Mutating a minibinder against a bacterial S23 ribosomal protein

The target was the bacterial S23 ribosomal protein, with this sequence: MRDFRTLAIWERAHRLTLGVYRETGGFPSSELYGLTSQTRRAAASIGANIAEGAGKDSNPEFLRFLQIASGSASELENHLLLARDLGFLVVPVYGRLSAELQDVRKMITAFMRHLQGRRRMYDEGRL

The starting binder, a 64-residue minibinder, was: MLSREEIYDHFMYLYAVYLPDVAVKKFKEFLREEFGEENAEEAERNVKEFLREKGEDVDKLFPR

In silico complex, binder last:
Amino acid sequence: MRDFRTLAIWERAHRLTLGVYRETGGFPSSELYGLTSQTRRAAASIGANIAEGAGKDSNPEFLRFLQIASGSASELENHLLLARDLGFLVVPVYGRLSAELQDVRKMITAFMRHLQGRRRMYDEGRL
Amino acid sequence: MLSREEIYDHFMYLYAVYLPDVAVKKFKEFLREEFGEENAEEAERNVKEFLREKGEDVDKLFPR
């Protein structure tokens, strides 16, 4: 079991979420319960699932929550693309959020691969 | 022998777990253990080249 606050990937996901909240504040008020809410929820879900996974006692359980976080990252990407194409996010702002998101996705992918490899190596007695 | 992809994956994992300064320190230790002290510098240069191919800002990731 690991304190999620010590994980760099959680901190990166948290900062991304703060950025999403900041940059969605200018969306049309008609979107408050639409794209604004959906985008914020997808962003927050990334860090929440990392945190929940970090609290588990086993790598397979942690891996499952990282898989959920990865799905939330994909959902967030969809929402950011839509927001850009609707004109709610100017291209430079979209670019910054997207770059942060892709960094988080790379980290999630690497973490999942490591948990799978370590579990396999441990199961074979090669740690 | 670990492939370039496996070394890259391990580096990204360390960056997902640790703050940058600690991640780099642990990665250099990993290279020394995998390749020996004699070959660790060459291995590090090869990883940096691979990271550049992947679009990473190597100078930011590896302080001089």

All structures and binding effects described here were computed, and none were measured.

The first variant put D59->K in a binder loop, and predicted affinity stayed about the same. Neither version could be placed reliably on the target, so there were no contacts to interpret. The starting binder remained the template, the best design so far and the basis for the next variant.

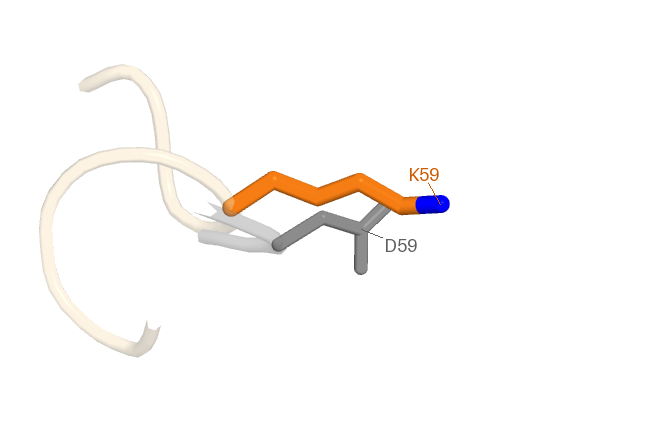
D59->K, with the old side chain gray and the new one orange; target residues, blue in the close-ups, are too distant to appear here. Each close-up shows one of several predicted models, with close polar atoms joined by dashes; the text counts only contacts that most of the models share.

With D9->Y in its first helix, the binder was predicted to outbind the template. It now took up a well-defined position, with the tyrosine against the target's T109, A110 and R113. A ring can cover such a helical surface better than a short, charged aspartate, though simply removing the aspartate may also have helped. This variant became the template.

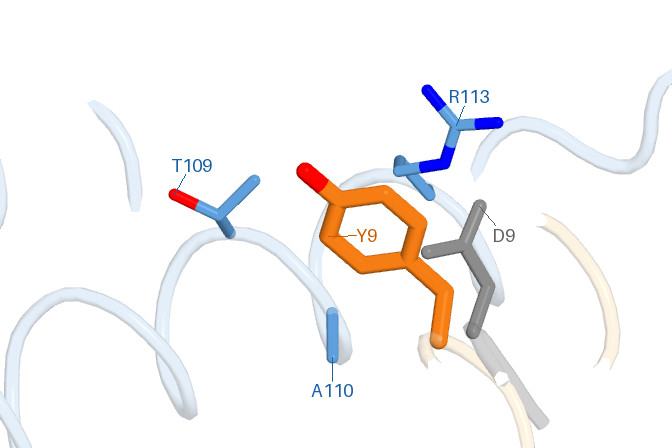
D9->Y beside target residues T109, A110 and R113.

Making Y13->I and Y15->G together in the first helix greatly weakened predicted binding. The binder's Y13 had lain against the target's A110, F111 and H114 and hydrogen bonded to that histidine, while Y15 had met the target's M107. Without the two rings, the binder had no reliable placement. Lost packing could explain this, as could glycine's tendency to destabilize a helix.

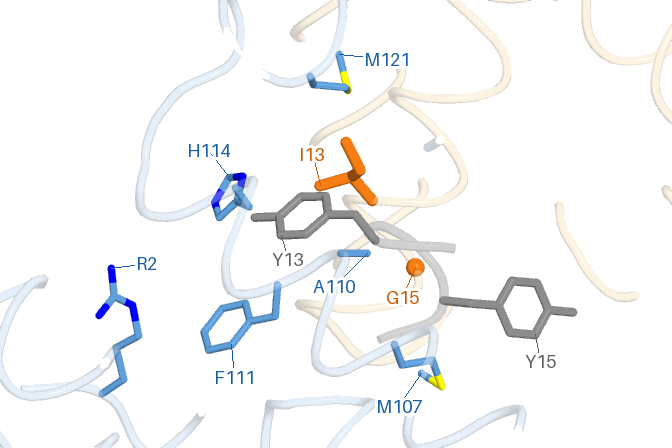
Y13->I and Y15->G, with target residues including M107, A110, F111 and H114.

As for Y13->F alone, predicted binding was essentially unaffected. Phenylalanine kept the contacts with the target's A110, F111 and H114 but, lacking a hydroxyl, lost the hydrogen bond. That suggested the ring did most of the work here. The template kept its tyrosine.

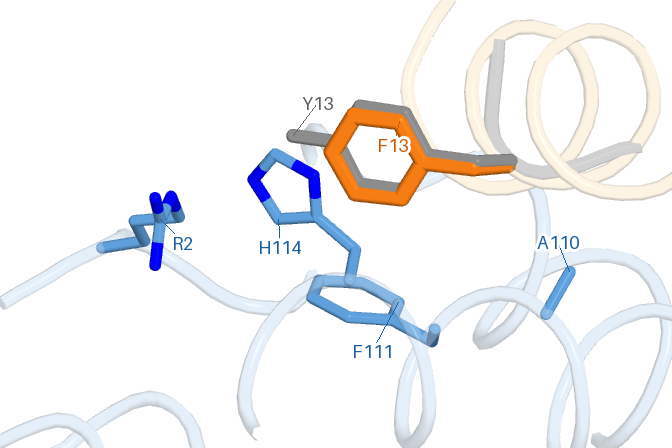
Y13->F among target residues A110, F111 and H114.

The first helix was next altered by Y9->E, A16->M and V17->L. The binder's modelled grip loosened sharply, and its position became uncertain. In the template, A16 had made backbone hydrogen bonds with the target's A8 and I9 and nestled against I9 and M107. The binder's V17 had also bonded to the backbone of the target's A8, and rested on F111. Backbones this close may leave little room for larger side chains, although the new acid at position 9 could also have been responsible.

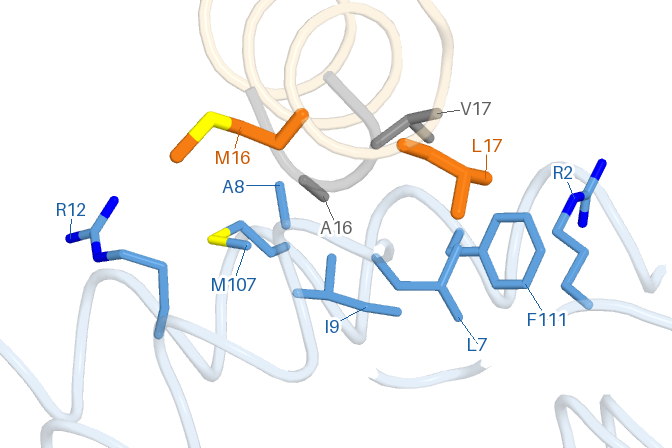
A16->M and V17->L, with target residues including A8, I9, M107 and F111.

The mutation M12->W, also in the first helix, was predicted to make the binder bind far better. Methionine had only grazed the target's K106, M107 and A110, whereas tryptophan settled against K106 and M107. Its broad, rigid ring probably suited the greasy surface formed by the target's methionine and the hydrocarbon stem of its lysine. W12 joined Y9 in the template.

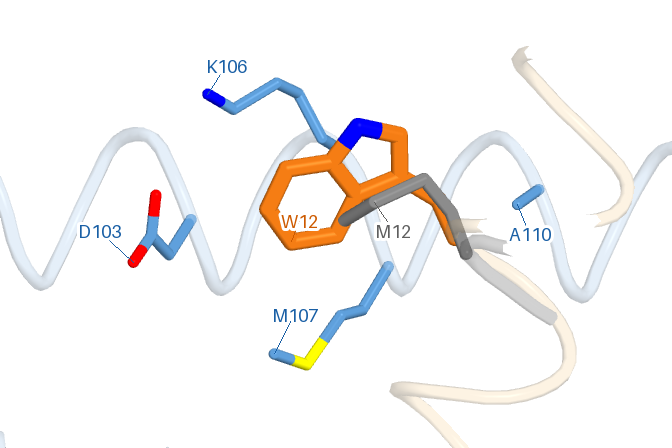
M12->W beside target residues D103, K106, M107 and A110.

After V17->W, predicted affinity fell far below the template's. The tryptophan still met the target's F111 and reached R2 and L7 as well, but the binder shifted and the backbone hydrogen bond from position 17 to the target's A8 disappeared. The extra bulk seemed to disturb a close fit that the new contacts could not replace.

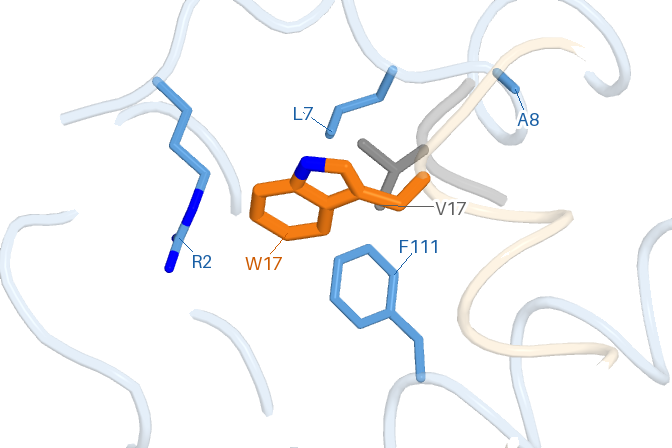
V17->W with target residues R2, L7, A8 and F111.

With L2->P in the loop at its N terminus, the binder was expected to track the template closely. Leucine had only brushed the target's M121, and proline made no lasting contact, so little appeared to be at stake. The mutation was not kept.

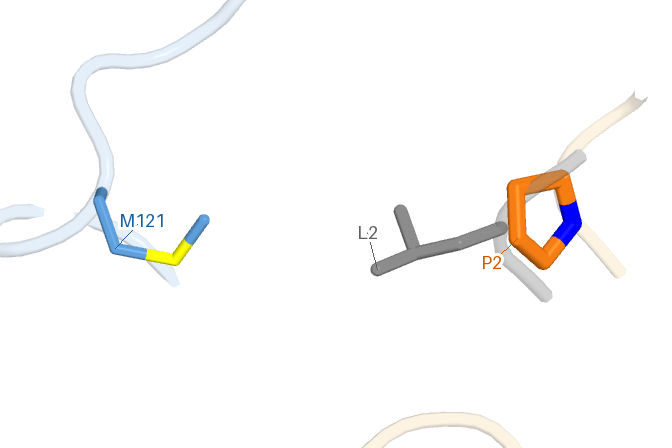
L2->P near the target's M121.

Pairing Y8->L in the first helix with E56->Y in a loop weakened computed binding severely. The binder's Y8 had scarcely reached the target's K106, but E56 had lain against that lysine and formed a salt bridge with it, despite the like charge of the target's D103 nearby. The variant had no dependable bound structure. Losing the salt bridge was a plausible cause, though neither mutation was tested alone.

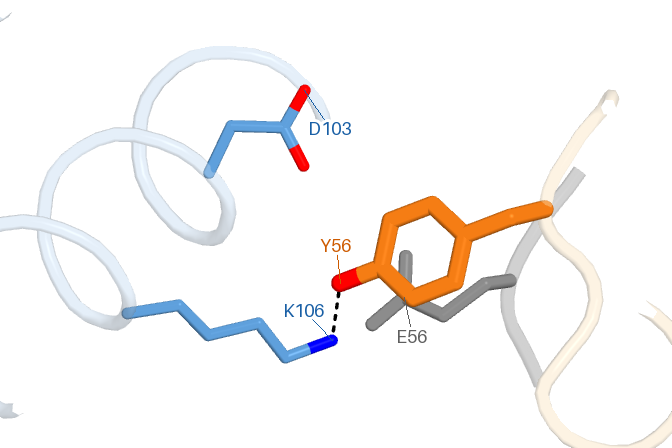
E56->Y beside target residues D103 and K106.

When it came to E6->M and Y13->N, both in the first helix, predicted binding suffered badly. The binder's E6 had leaned on the target's M121, and Y13 had covered the target's A110, F111 and H114. No clear binding arrangement remained. Small, polar asparagine would be a poor substitute for a ring, which fitted the earlier results at position 13, but the mutation at position 6 may have contributed.

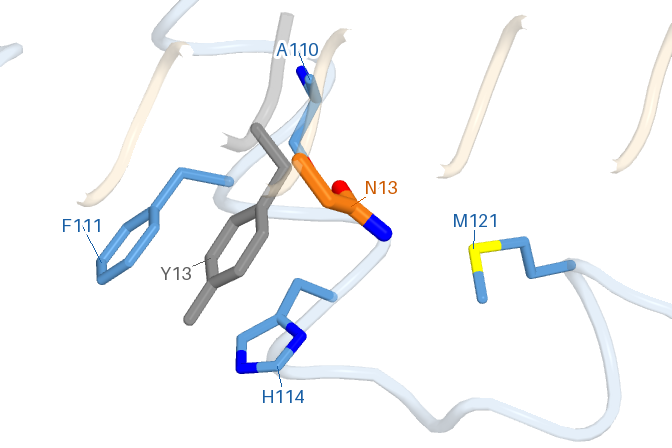
Y13->N with target residues A110, F111, H114 and M121.

The binder was then changed by Y9->W and A16->R. Its predicted hold became far looser, and it could no longer be positioned with confidence. Arginine put a long, charged side chain where alanine had fitted against the target's hydrophobic I9 and M107, possibly forcing the backbones apart. Tryptophan might also have fitted less well than tyrosine along the target's T109, A110 and R113.

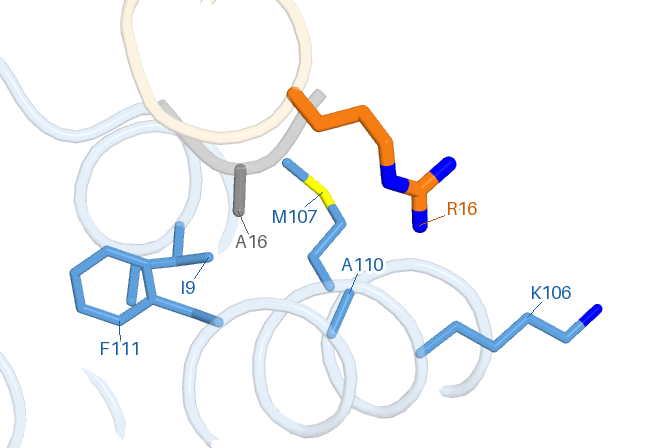
A16->R among target residues including I9, M107 and F111.

In the second helix, E33->R made the binder bind no differently in the predictions. Glutamate had made no consistent contact, and arginine only skimmed the target's L127. The charge reversal was probably too peripheral to matter, and the template stayed as it was.

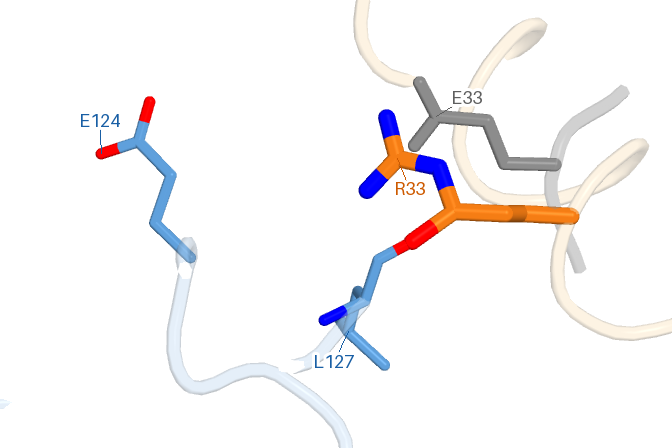
E33->R near target residues E124 and L127.

Following H10->E in the first helix, K25->R in the second and E56->D in a loop, predicted affinity increased. Positions 10 and 25 had no lasting target contact before or after. The shorter D56 kept the salt bridge to the target's K106 and stayed near D103, but no longer lay against the lysine. The binder's Y15 also lost its snug contact with the target's M107. These contacts did not explain the gain, and no single mutation could be credited. All three entered the template.

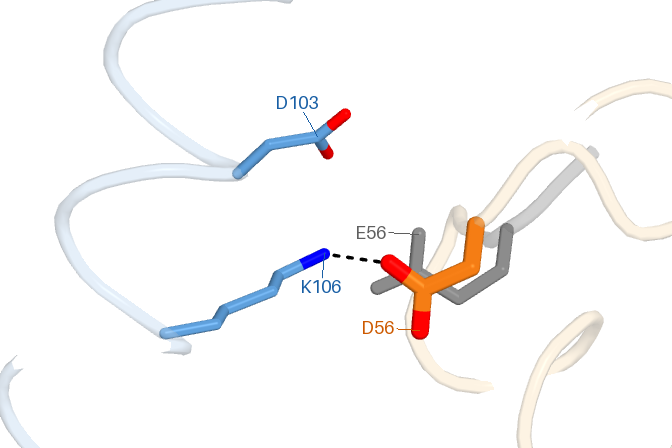
E56->D beside target residues D103 and K106.

Carrying I7->V and Y9->S in the first helix and E42->Q in the third, the binder was predicted to roughly match the template. Positions 7 and 42 did not engage the target in either version. Serine only brushed the target's A110 and R113, where tyrosine had covered both along with T109. Unless the other mutations compensated, the ring was dispensable in this template, and the earlier gain at position 9 may have owed something to removing aspartate. None of these mutations was kept.

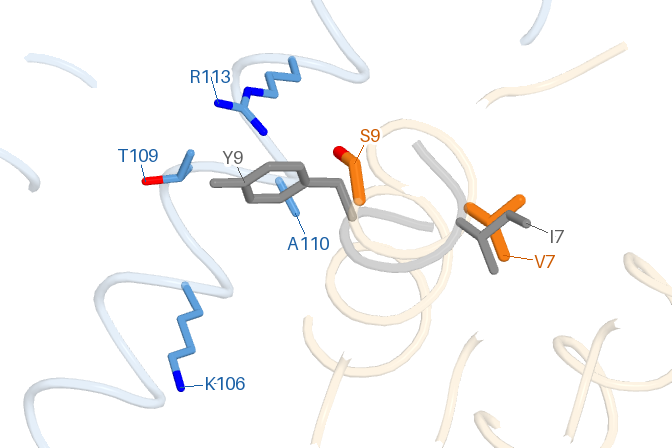
Y9->S and I7->V, with target residues K106, T109, A110 and R113.

Introducing Y15->L in the first helix and R32->K in the second strengthened predicted binding. Tyrosine had been in light contact with the target's A8, R12 and M107, and leucine stayed in light contact with A8 and M107. Neither residue at position 32 held a contact with the target. Leucine favors helices and might have steadied this one, but the contacts offered no clear explanation. Both mutations were carried forward.

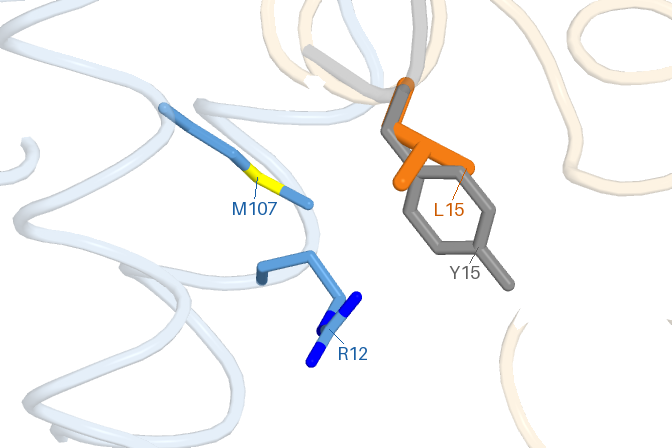
Y15->L near target residues R12 and M107.

In the case of Y9->D with W12->L, computed binding suffered greatly. Aspartate traded tyrosine's packing for a salt bridge with the target's R113. Tryptophan had covered the target's D103, K106 and M107, whereas leucine met K106 and A110. The binder shifted, pressing its L15 onto the target's M107 and drawing its Y13 off the target's A110. The new salt bridge evidently could not offset the rest, though the costs of losing tryptophan and restoring aspartate could not be separated.

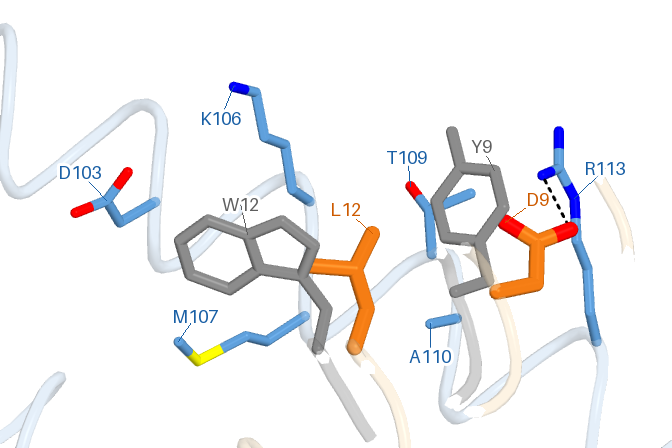
W12->L and Y9->D, with target residues including D103, K106, M107, A110 and R113.

The best design overall was the template holding D9->Y, H10->E, M12->W, Y15->L, K25->R, R32->K and E56->D. It had a confidently modelled interface and was predicted to bind far better than the starting binder. Its sequence was: MLSREEIYYEFWYLLAVYLPDVAVRKFKEFLKEEFGEENAEEAERNVKEFLREKGDDVDKLFPR

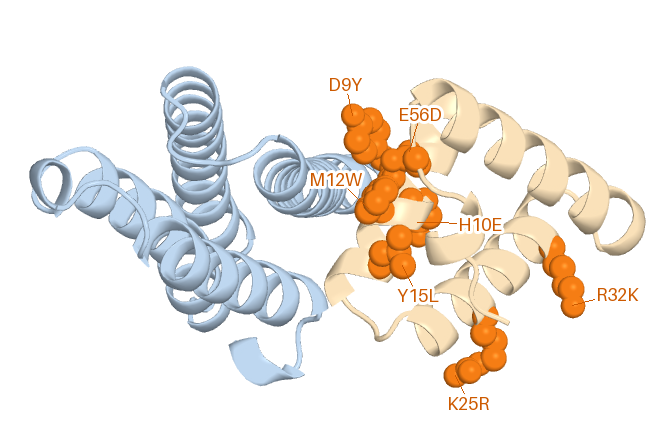
The final complex, with the target pale blue, the binder pale orange and the side chains that differ from the start as orange spheres.

Against this target, the predictions favored a binder helix with large rings at positions 12 and 13 and compact side chains a turn later. Tryptophan at 12, lying on the target's D103, K106 and M107, gave the clearest gain. At 13, either tyrosine or phenylalanine served against the target's A110, F111 and H114, so the hydrogen bond looked optional. The binder's A16 and V17 made backbone hydrogen bonds to the target's A8 and I9 segment while fitting against I9, M107 and F111.

Around that core, the predictions favored tyrosine at binder position 9, facing the target's T109, A110 and R113, with serine apparently tolerated. They also favored an acidic residue at 56 to pair with the target's K106. The changes to avoid were extra bulk at 16 or 17, loss of the ring at 12 or 13, an acid or tryptophan at 9, and loss of the acid at 56. Most of those warnings came from variants with several mutations, so they are less certain than the predicted penalty for tryptophan at 17, which was tested alone.